# Varying a nanobody against archaeal translation initiation factor 2 subunit beta

The nanobody covered a surface of loops, strands and helices on translation initiation factor 2 subunit beta from Archaea, where a small hydrophobic patch lay among many charged side chains.

Target sequence: MAEYDYDELLNRAQNEVKDPEKTQKSRFEIPKADVYKEGNVTIINNLLTIAKKFNRDPDHLIKFLADKLGTSGKKKDEKASFKGSFSQNYINNRIKEYTETYLFCYECKSPDTRFVKVDDVKMLKCDACGARKSLQSVTK

Starting binder sequence: QLQLVESGGGLVQAGGSLRLSCTASGSYYPVGWFRQGPGKEREFVAYISPITGRTYYADSVKGRFTISRDNAKNTLYLQMNSLKSEDTAVYYCAAQPSGGYYEEVWGKGTRVTVSS

Here is the predicted structure of the unmutated complex.
């Protein structure tokens, strides 16, 4: 029989017609990193707040940033620190890359997504359109 | 570590209202309601996104049920209005851990019976 949720698709169509929420994707704002430097260490004061905004594990975001920055990173109190000197703008662009890889739905661009595991395969599932994307195919 | 406490179920006449609530520990966020009617499979009822606050409903309840969330209490609500006999079910709260993984972590459920 049908392999997709017909009721979810119908609900989405009805919501798009009568629900102002159809502009909510364009209103999602990526928080800006609050960056300062202390010696040869770059600190993101609000990293955990940013991860919370995305409903994502701060360790996952820190790992991603460390890999993109080519350095090591760790939690420090409510902040994250990274060896090396990185500008705020550079860090914000890496955070934008994080959202494009791990937050926004590849089909409909909604930020209403979550990680799921199906038979040990990590996937990004969109709650707005029902799309699923394997994260193994988009990993580094 | 997950503690998920559902309440608010009961017996109500058709056309009546009930409000369900679900409180989870601080490491988990209750985000959705599912239900299982007699002889039926568990089905989706409502979901509220922890990212945007956007709400999603099954067609069978849209316009009658409202999901909402009190972040300070880490509590999820389901306001059920204009209840029908078809709404008779055990209602389950679904919660997910911080970090975006959706796990099917459920409470024991709260029974709603709608009499005609």
């Amino acid at each position: 029989m049908a392999e997709y949720d017909y009721d979810e698709l119908l609900n989405r169509a009805q919501n798009e017609v009568k629900d102002p929420e159809k502009t909510q994707k364009s209103r999602f704002e990526i928080p800006k990193a609050d960056v300062y430097k202390e010696g040869n260490v770059t600190i993101i004061n609000n990293l955990l707040t940013i991860a919370k905004k995305f409903n994502r594990d701060p360790d996952h975001l820190i790992k991603f940033l460390a890999d993109k920055l080519g350095t090591s990173g760790k939690k420090k109190d409510e902040k994250a620190s990274f060896k090396g000197s990185f500008s705020q703008n550079y860090i914000n662009n890496r955070i934008k890359e994080y959202t494009e890889t791990y937050l926004f739905c590849y089909e409909c661009k909604s930020p209403d997504t979550r990680f799921v595991k199906v038979d040990d395969v990590k996937m990004l599932k969109c709650d707005a359109c029902g799309a699923r994307k394997s994260l193994q195919s988009v990993t580094k | 570590q997950l503690q998920l406490v559902e309440s608010g179920g009961g017996l109500v006449q058709a056309g009546g209202s009930l409000r369900l609530s679900c409180t989870a520990s601080g490491s988990y966020y209750p985000v959705g309601w599912f239900r299982q009617g007699p002889g039926k499979e568990r089905e989706f009822v409502a979901y509220i996104s922890p990212i945007t606050g956007r709400t999603y409903y099954a067609d069978s309840v849209k316009g009658r049920f409202t999901i909402s969330r009190d972040n300070a209490k880490n509590t999820l609500y389901l306001q059920m209005n204009s209840l029908k006999s078809e709404d008779t079910a055990v209602y389950y709260c679904a919660a997910q851990p911080s970090g975006g993984y959706y796990e099917e972590v459920w409470g024991k459920g709260t029974r709603v019976t709608v009499s005609s």

Every structure and binding outcome described here was computed, not measured. Numbering runs sequentially along each chain, without an antibody scheme, and residues belong to the binder unless marked as the target's.

At the start, I51 rested against target F28, F54, N55 and P111, while S49, T52 and Y56 all hydrogen-bonded to target D112. Y47 hydrogen-bonded to target D127, and Y101 and Y102 lay against target F115 and R114, respectively. This design was the first running best, and each candidate was made from whichever design then held that place.

1. Consider T52->Y with G100->W: relative to the running best, predicted affinity was sharply lowered. T52 had hydrogen-bonded to target D112, and G100 had only grazed target N55, R56 and F115. The candidate could not be placed reliably on the target. Either large ring may have lacked room where a small residue had fitted.

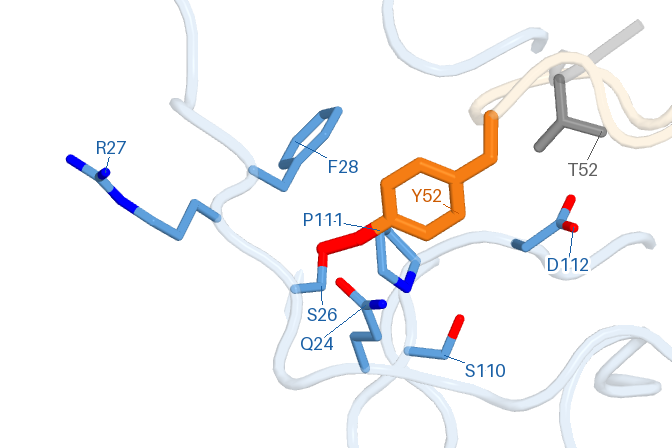
T52->Y, with the old side chain in gray, the new one in orange and target residues, including F28, P111 and D112, in blue. Here and below, any dashes link polar atoms that lie close in one sampled model; the text counts only contacts that most of the models share.

2. The flag on G100->N with Y101->S was little predicted change in affinity. N100 hydrogen-bonded to the backbone of target D57 and touched target F115, while S101 gave up the tyrosine's packing against that phenylalanine. Y102 also reached target V116. Gains and losses may have cancelled, and neither substitution was kept.

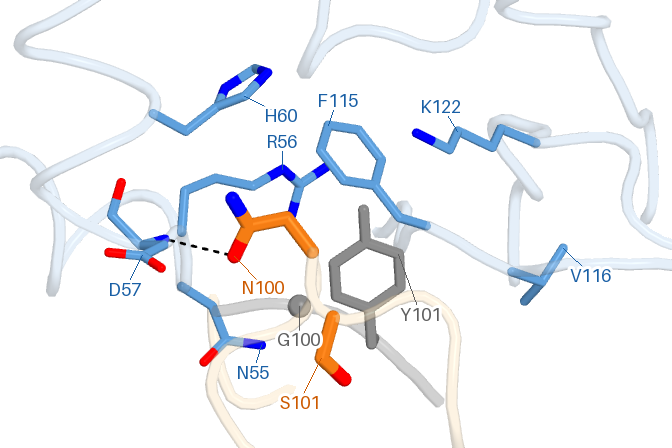
G100->N and Y101->S, with target D57, F115 and V116.

3. Summed up in a word, the prediction for Y101->Q was neutral. Glutamine only brushed target D57 and F115, but the binder shifted and Y102 met target V116. The ring at position 101 therefore seemed dispensable. The starting design remained the running best.

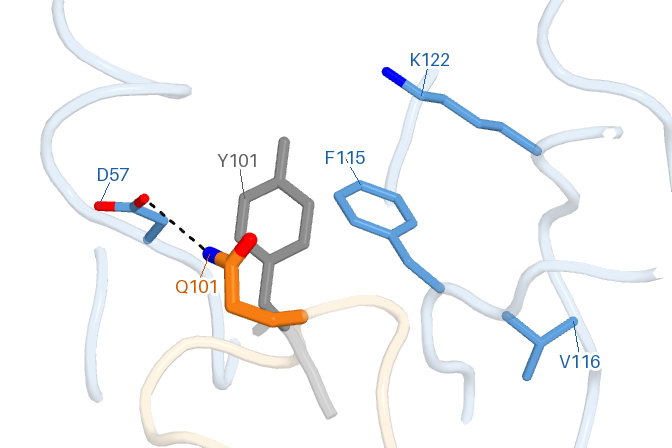
Y101->Q, with target D57, F115, V116 and K122.

4. What G99->P with Y102->F did, basically, was boost predicted binding. Proline settled against target N55 and R56, which glycine had hardly reached. The binder shifted, and the ring at position 102 moved from target R114 to target F115 and K122. Proline may have stiffened the loop, and phenylalanine may have suited its aromatic neighbour, but their contributions were not separated. Both were carried forward.

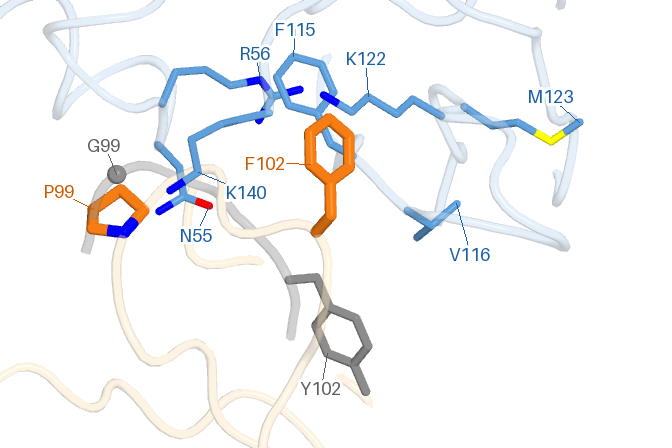
G99->P and Y102->F, with target N55, R56, F115 and K122.

5. Consider R54->E with G100->Q: modelled affinity fell far below that of the running best. R54 had been in faint contact with target D112, and G100 had shared a backbone-to-backbone hydrogen bond with target N55. No dependable bound arrangement emerged. Glutamate could have repelled the target's aspartate, or glutamine could have disturbed a backbone shape that glycine allowed.

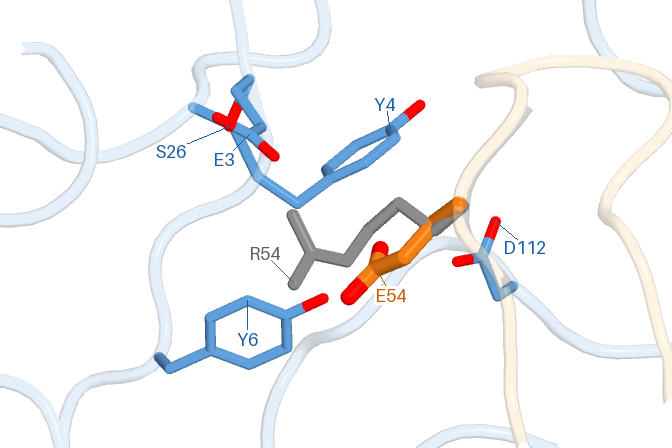
R54->E, overlaid on the earlier pose, with target Y6, S26 and D112.

6. The flag on R54->M with E104->H was a predicted loss of affinity. Methionine, like arginine, only skimmed target D112. E104 had formed a salt bridge with target R114, whereas histidine lay against target Y6 in a shifted pose. Losing that charge pair was a plausible cause, although neither substitution was tested alone.

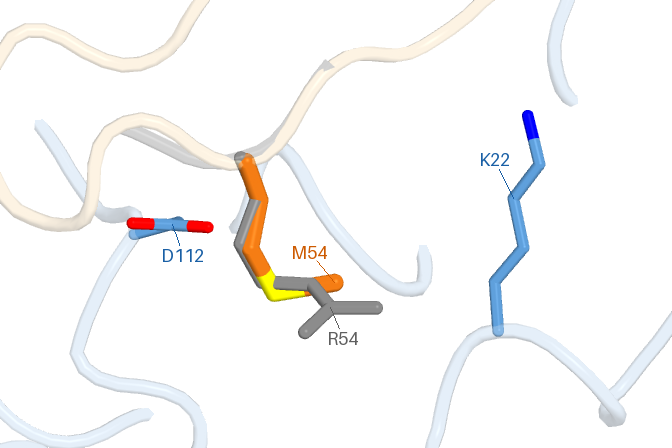
R54->M, with the old binder overlaid on the new pose beside target K22 and D112.

7. In brief, the prediction for I51->L was far worse. Isoleucine had nestled among target F28, F54, N55 and P111, and with leucine no convincing complex was found. The two side chains have the same size and similar hydrophobicity but branch at different carbons, which suggested that shape mattered here.

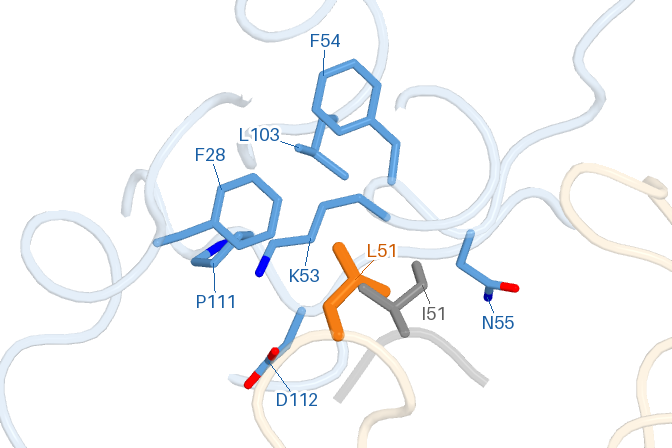
I51->L, with target F28, F54, N55 and P111.

8. What S49->Y with R54->M did was greatly reduce predicted binding. The small S49 had hydrogen-bonded to target D112, which R54 scarcely touched. The candidate had no trustworthy placement. Since M54 had still allowed one in candidate 6, crowding by the tyrosine was the likelier explanation.

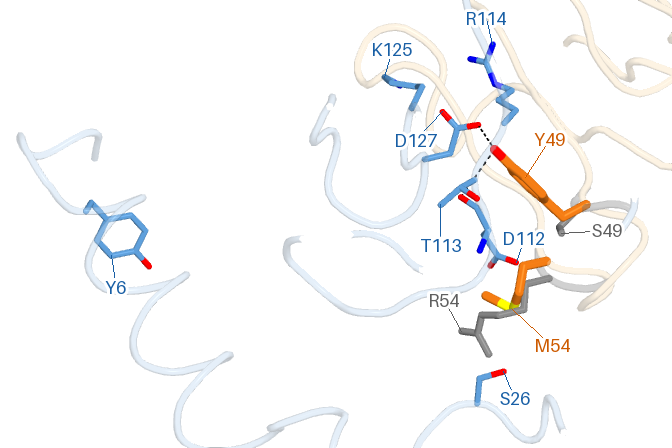
S49->Y and R54->M, with target D112, T113, R114 and D127.

9. Consider I51->Y with F102->Y: expected affinity dropped steeply. I51 had occupied the hydrophobic patch and F102 had leaned on target F115 and K122, but the new contacts could not be established. Tyrosine at position 102 had been compatible with the starting complex, so suspicion fell mainly on the bulky ring at position 51.

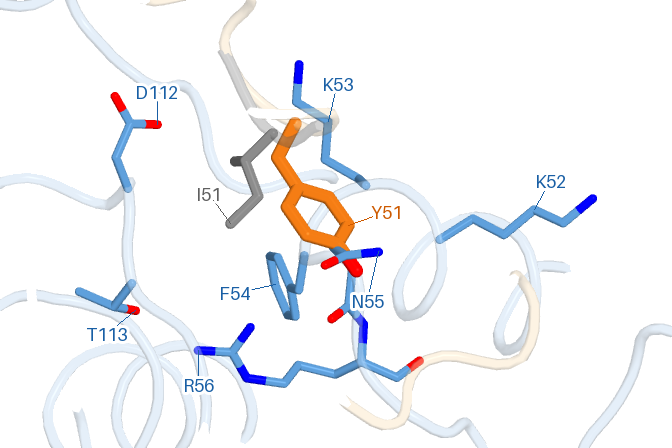
I51->Y, overlaid on the earlier pose, with target F54, N55 and D112.

10. The flag on I51->N with F102->V was a large predicted loss of affinity. In a shifted pose, N51 hydrogen-bonded to the backbone of target P111 but lost isoleucine's packing. V102 touched target V116 in place of target F115 and K122. The new polar bond apparently could not repay the packing surrendered at both positions.

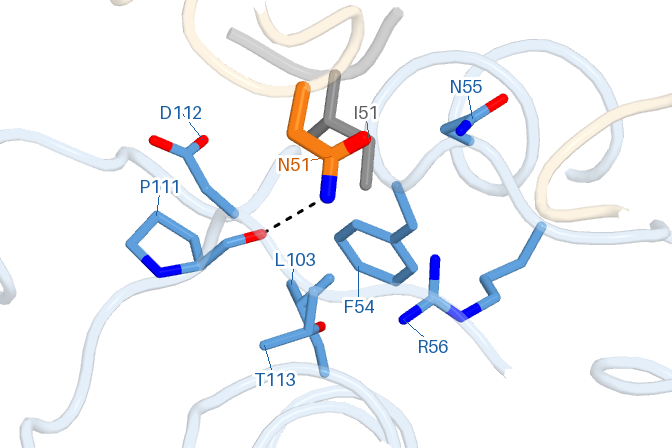
I51->N, with target F54, N55 and P111.

11. Put briefly, S49->R was predicted to be much worse. Serine had sat against target D112 and hydrogen-bonded to it, while arginine left the binder without a credible pose. A positive charge near an aspartate can look attractive, but this position probably had as little room for arginine as for tyrosine. Candidate 4 was still the running best.

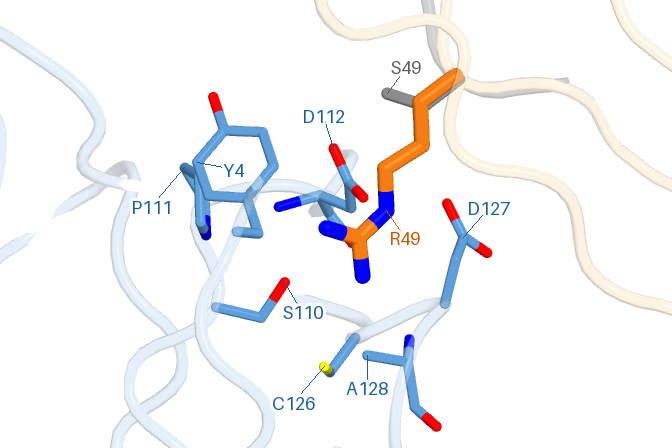
S49->R, overlaid on the earlier pose, with target P111, D112 and D127.

12. What Y47->F with P50->N did was strengthen predicted binding. Phenylalanine stayed against target D127 without tyrosine's hydrogen bond, and asparagine lay against target N55 just as proline had. These contacts did not explain the gain, and neither substitution could take the credit alone. Both entered the running best.

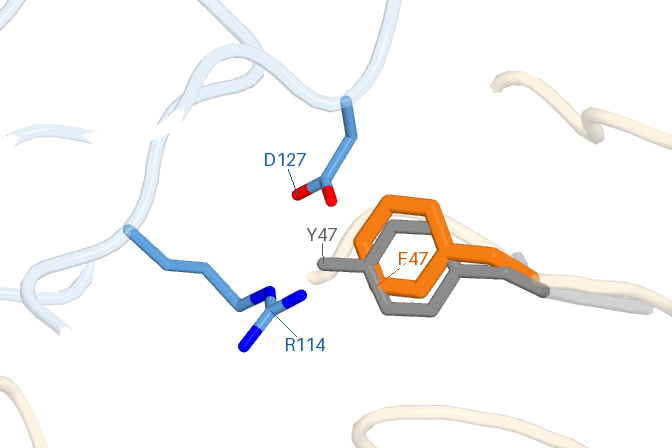
Y47->F, with target R114 and D127.

13. Consider F47->D: computed affinity was greatly lowered. The ring had rested on target D127, and with aspartate the complex could not be modelled with confidence. The substitution removed a broad packing surface and presumably brought two negative charges together.

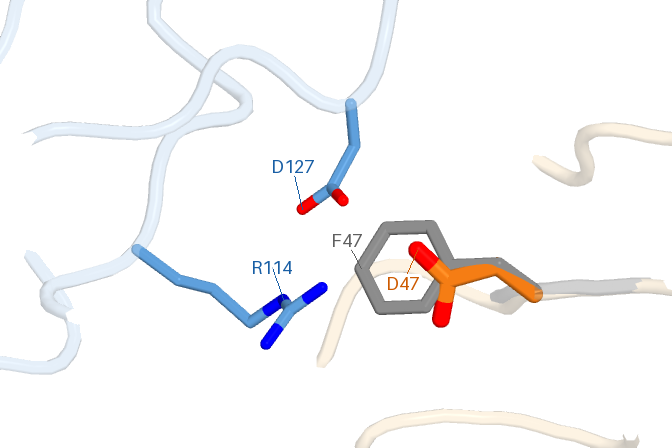
F47->D, overlaid on the earlier pose, with target R114 and D127.

14. The flag on Y101->S was a large predicted gain in affinity. Both the old and new side chains merely grazed target F115. Elsewhere, however, R54 gained a salt bridge with target D112 and Q96 a hydrogen bond to target N55, so the smaller residue may have let the binder seat better. The same substitution had brought no net gain alongside G100->N in candidate 2, suggesting that its value depended on the surrounding sequence. This time it was carried forward.

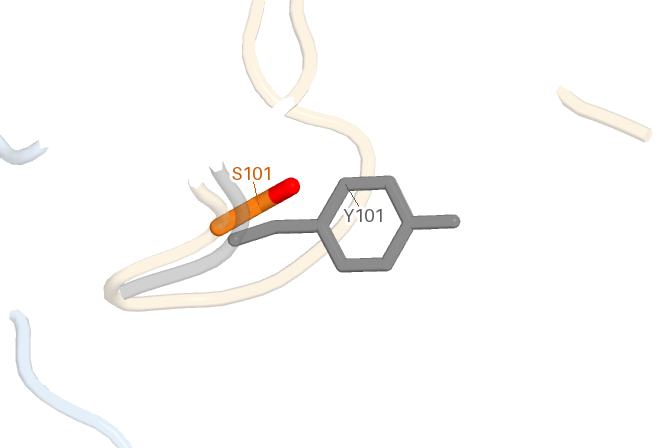
Y101->S, with no target residue near enough to be drawn.

15. In a word, the prediction for F47->Y with T55->Q was worse. Tyrosine kept the contact with target D127 and added packing and a hydrogen bond with target R114. Position 55 made no lasting target contact before or after. The contacts left the loss unexplained, a reminder that an extra hydrogen bond need not improve a design.

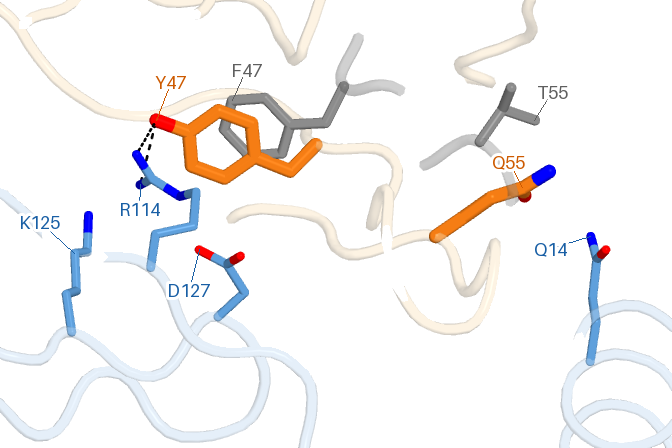
F47->Y and T55->Q, with target R114, K125 and D127.

16. What T52->N with S101->K did was weaken predicted binding severely. N52 lost threonine's hydrogen bond to target D112, while K101 formed a salt bridge with target D57. As the binder shifted, F47 met target D112 and Q96 met target R114, but packing was lost between S49 and target D112, N50 and target N55, and I51 and target F54. The new contacts apparently did not make up for loosening this central stretch.

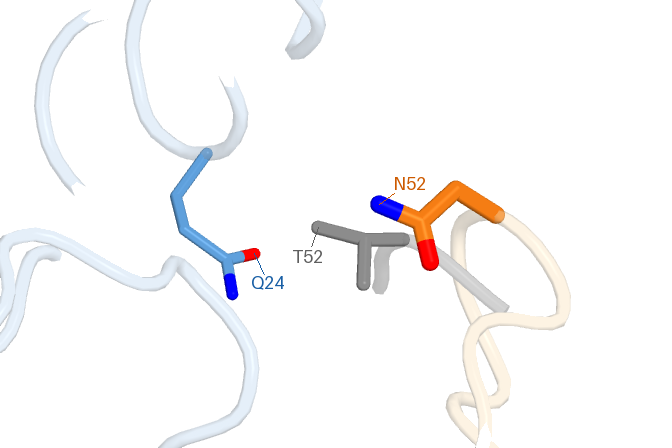
T52->N, with the old binder overlaid on the new pose beside target Q24.

The best design overall was candidate 14, which carried Y47->F, P50->N, G99->P, Y101->S and Y102->F and was predicted to bind far better than the start.

Final binder sequence: QLQLVESGGGLVQAGGSLRLSCTASGSYYPVGWFRQGPGKEREFVAFISNITGRTYYADSVKGRFTISRDNAKNTLYLQMNSLKSEDTAVYYCAAQPSPGSFEEVWGKGTRVTVSS

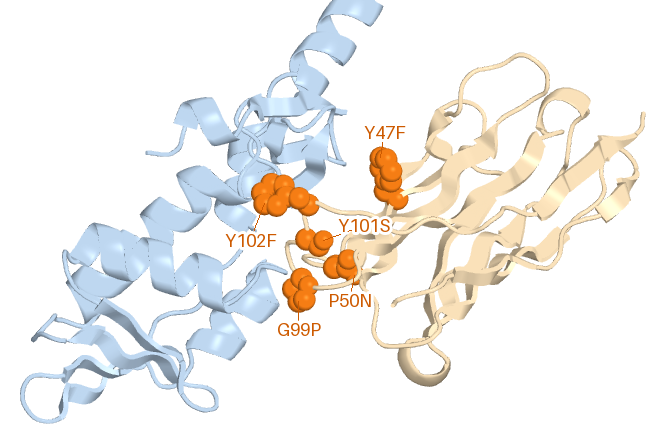
The whole final complex, with the target in pale blue, the binder in pale orange and the side chains that differ from the start as orange spheres.

Against this target, the predictions favored isoleucine at position 51, on the patch formed by target F28, F54, N55 and P111. They also favored keeping the hydroxyls of S49, T52 and Y56 around target D112, with R54 supplying a counter-charge. Beside this core, the best design placed phenylalanine at position 47 against target D127 and engaged target N55 through N50, Q96, P99 and the backbone of G100. A small serine was preferred at position 101 in that setting. F102 lay among target F115, V116, K117, K122 and L135, while the acidic E103 and E104 paired with target K117 and R114, respectively.

The predictions disfavored replacing I51, even with leucine, as well as bulk at position 49 and a negative charge at position 47. Candidates that replaced T52 or E104, or put a large residue at position 100, also fared worse, although those warnings rested on paired substitutions.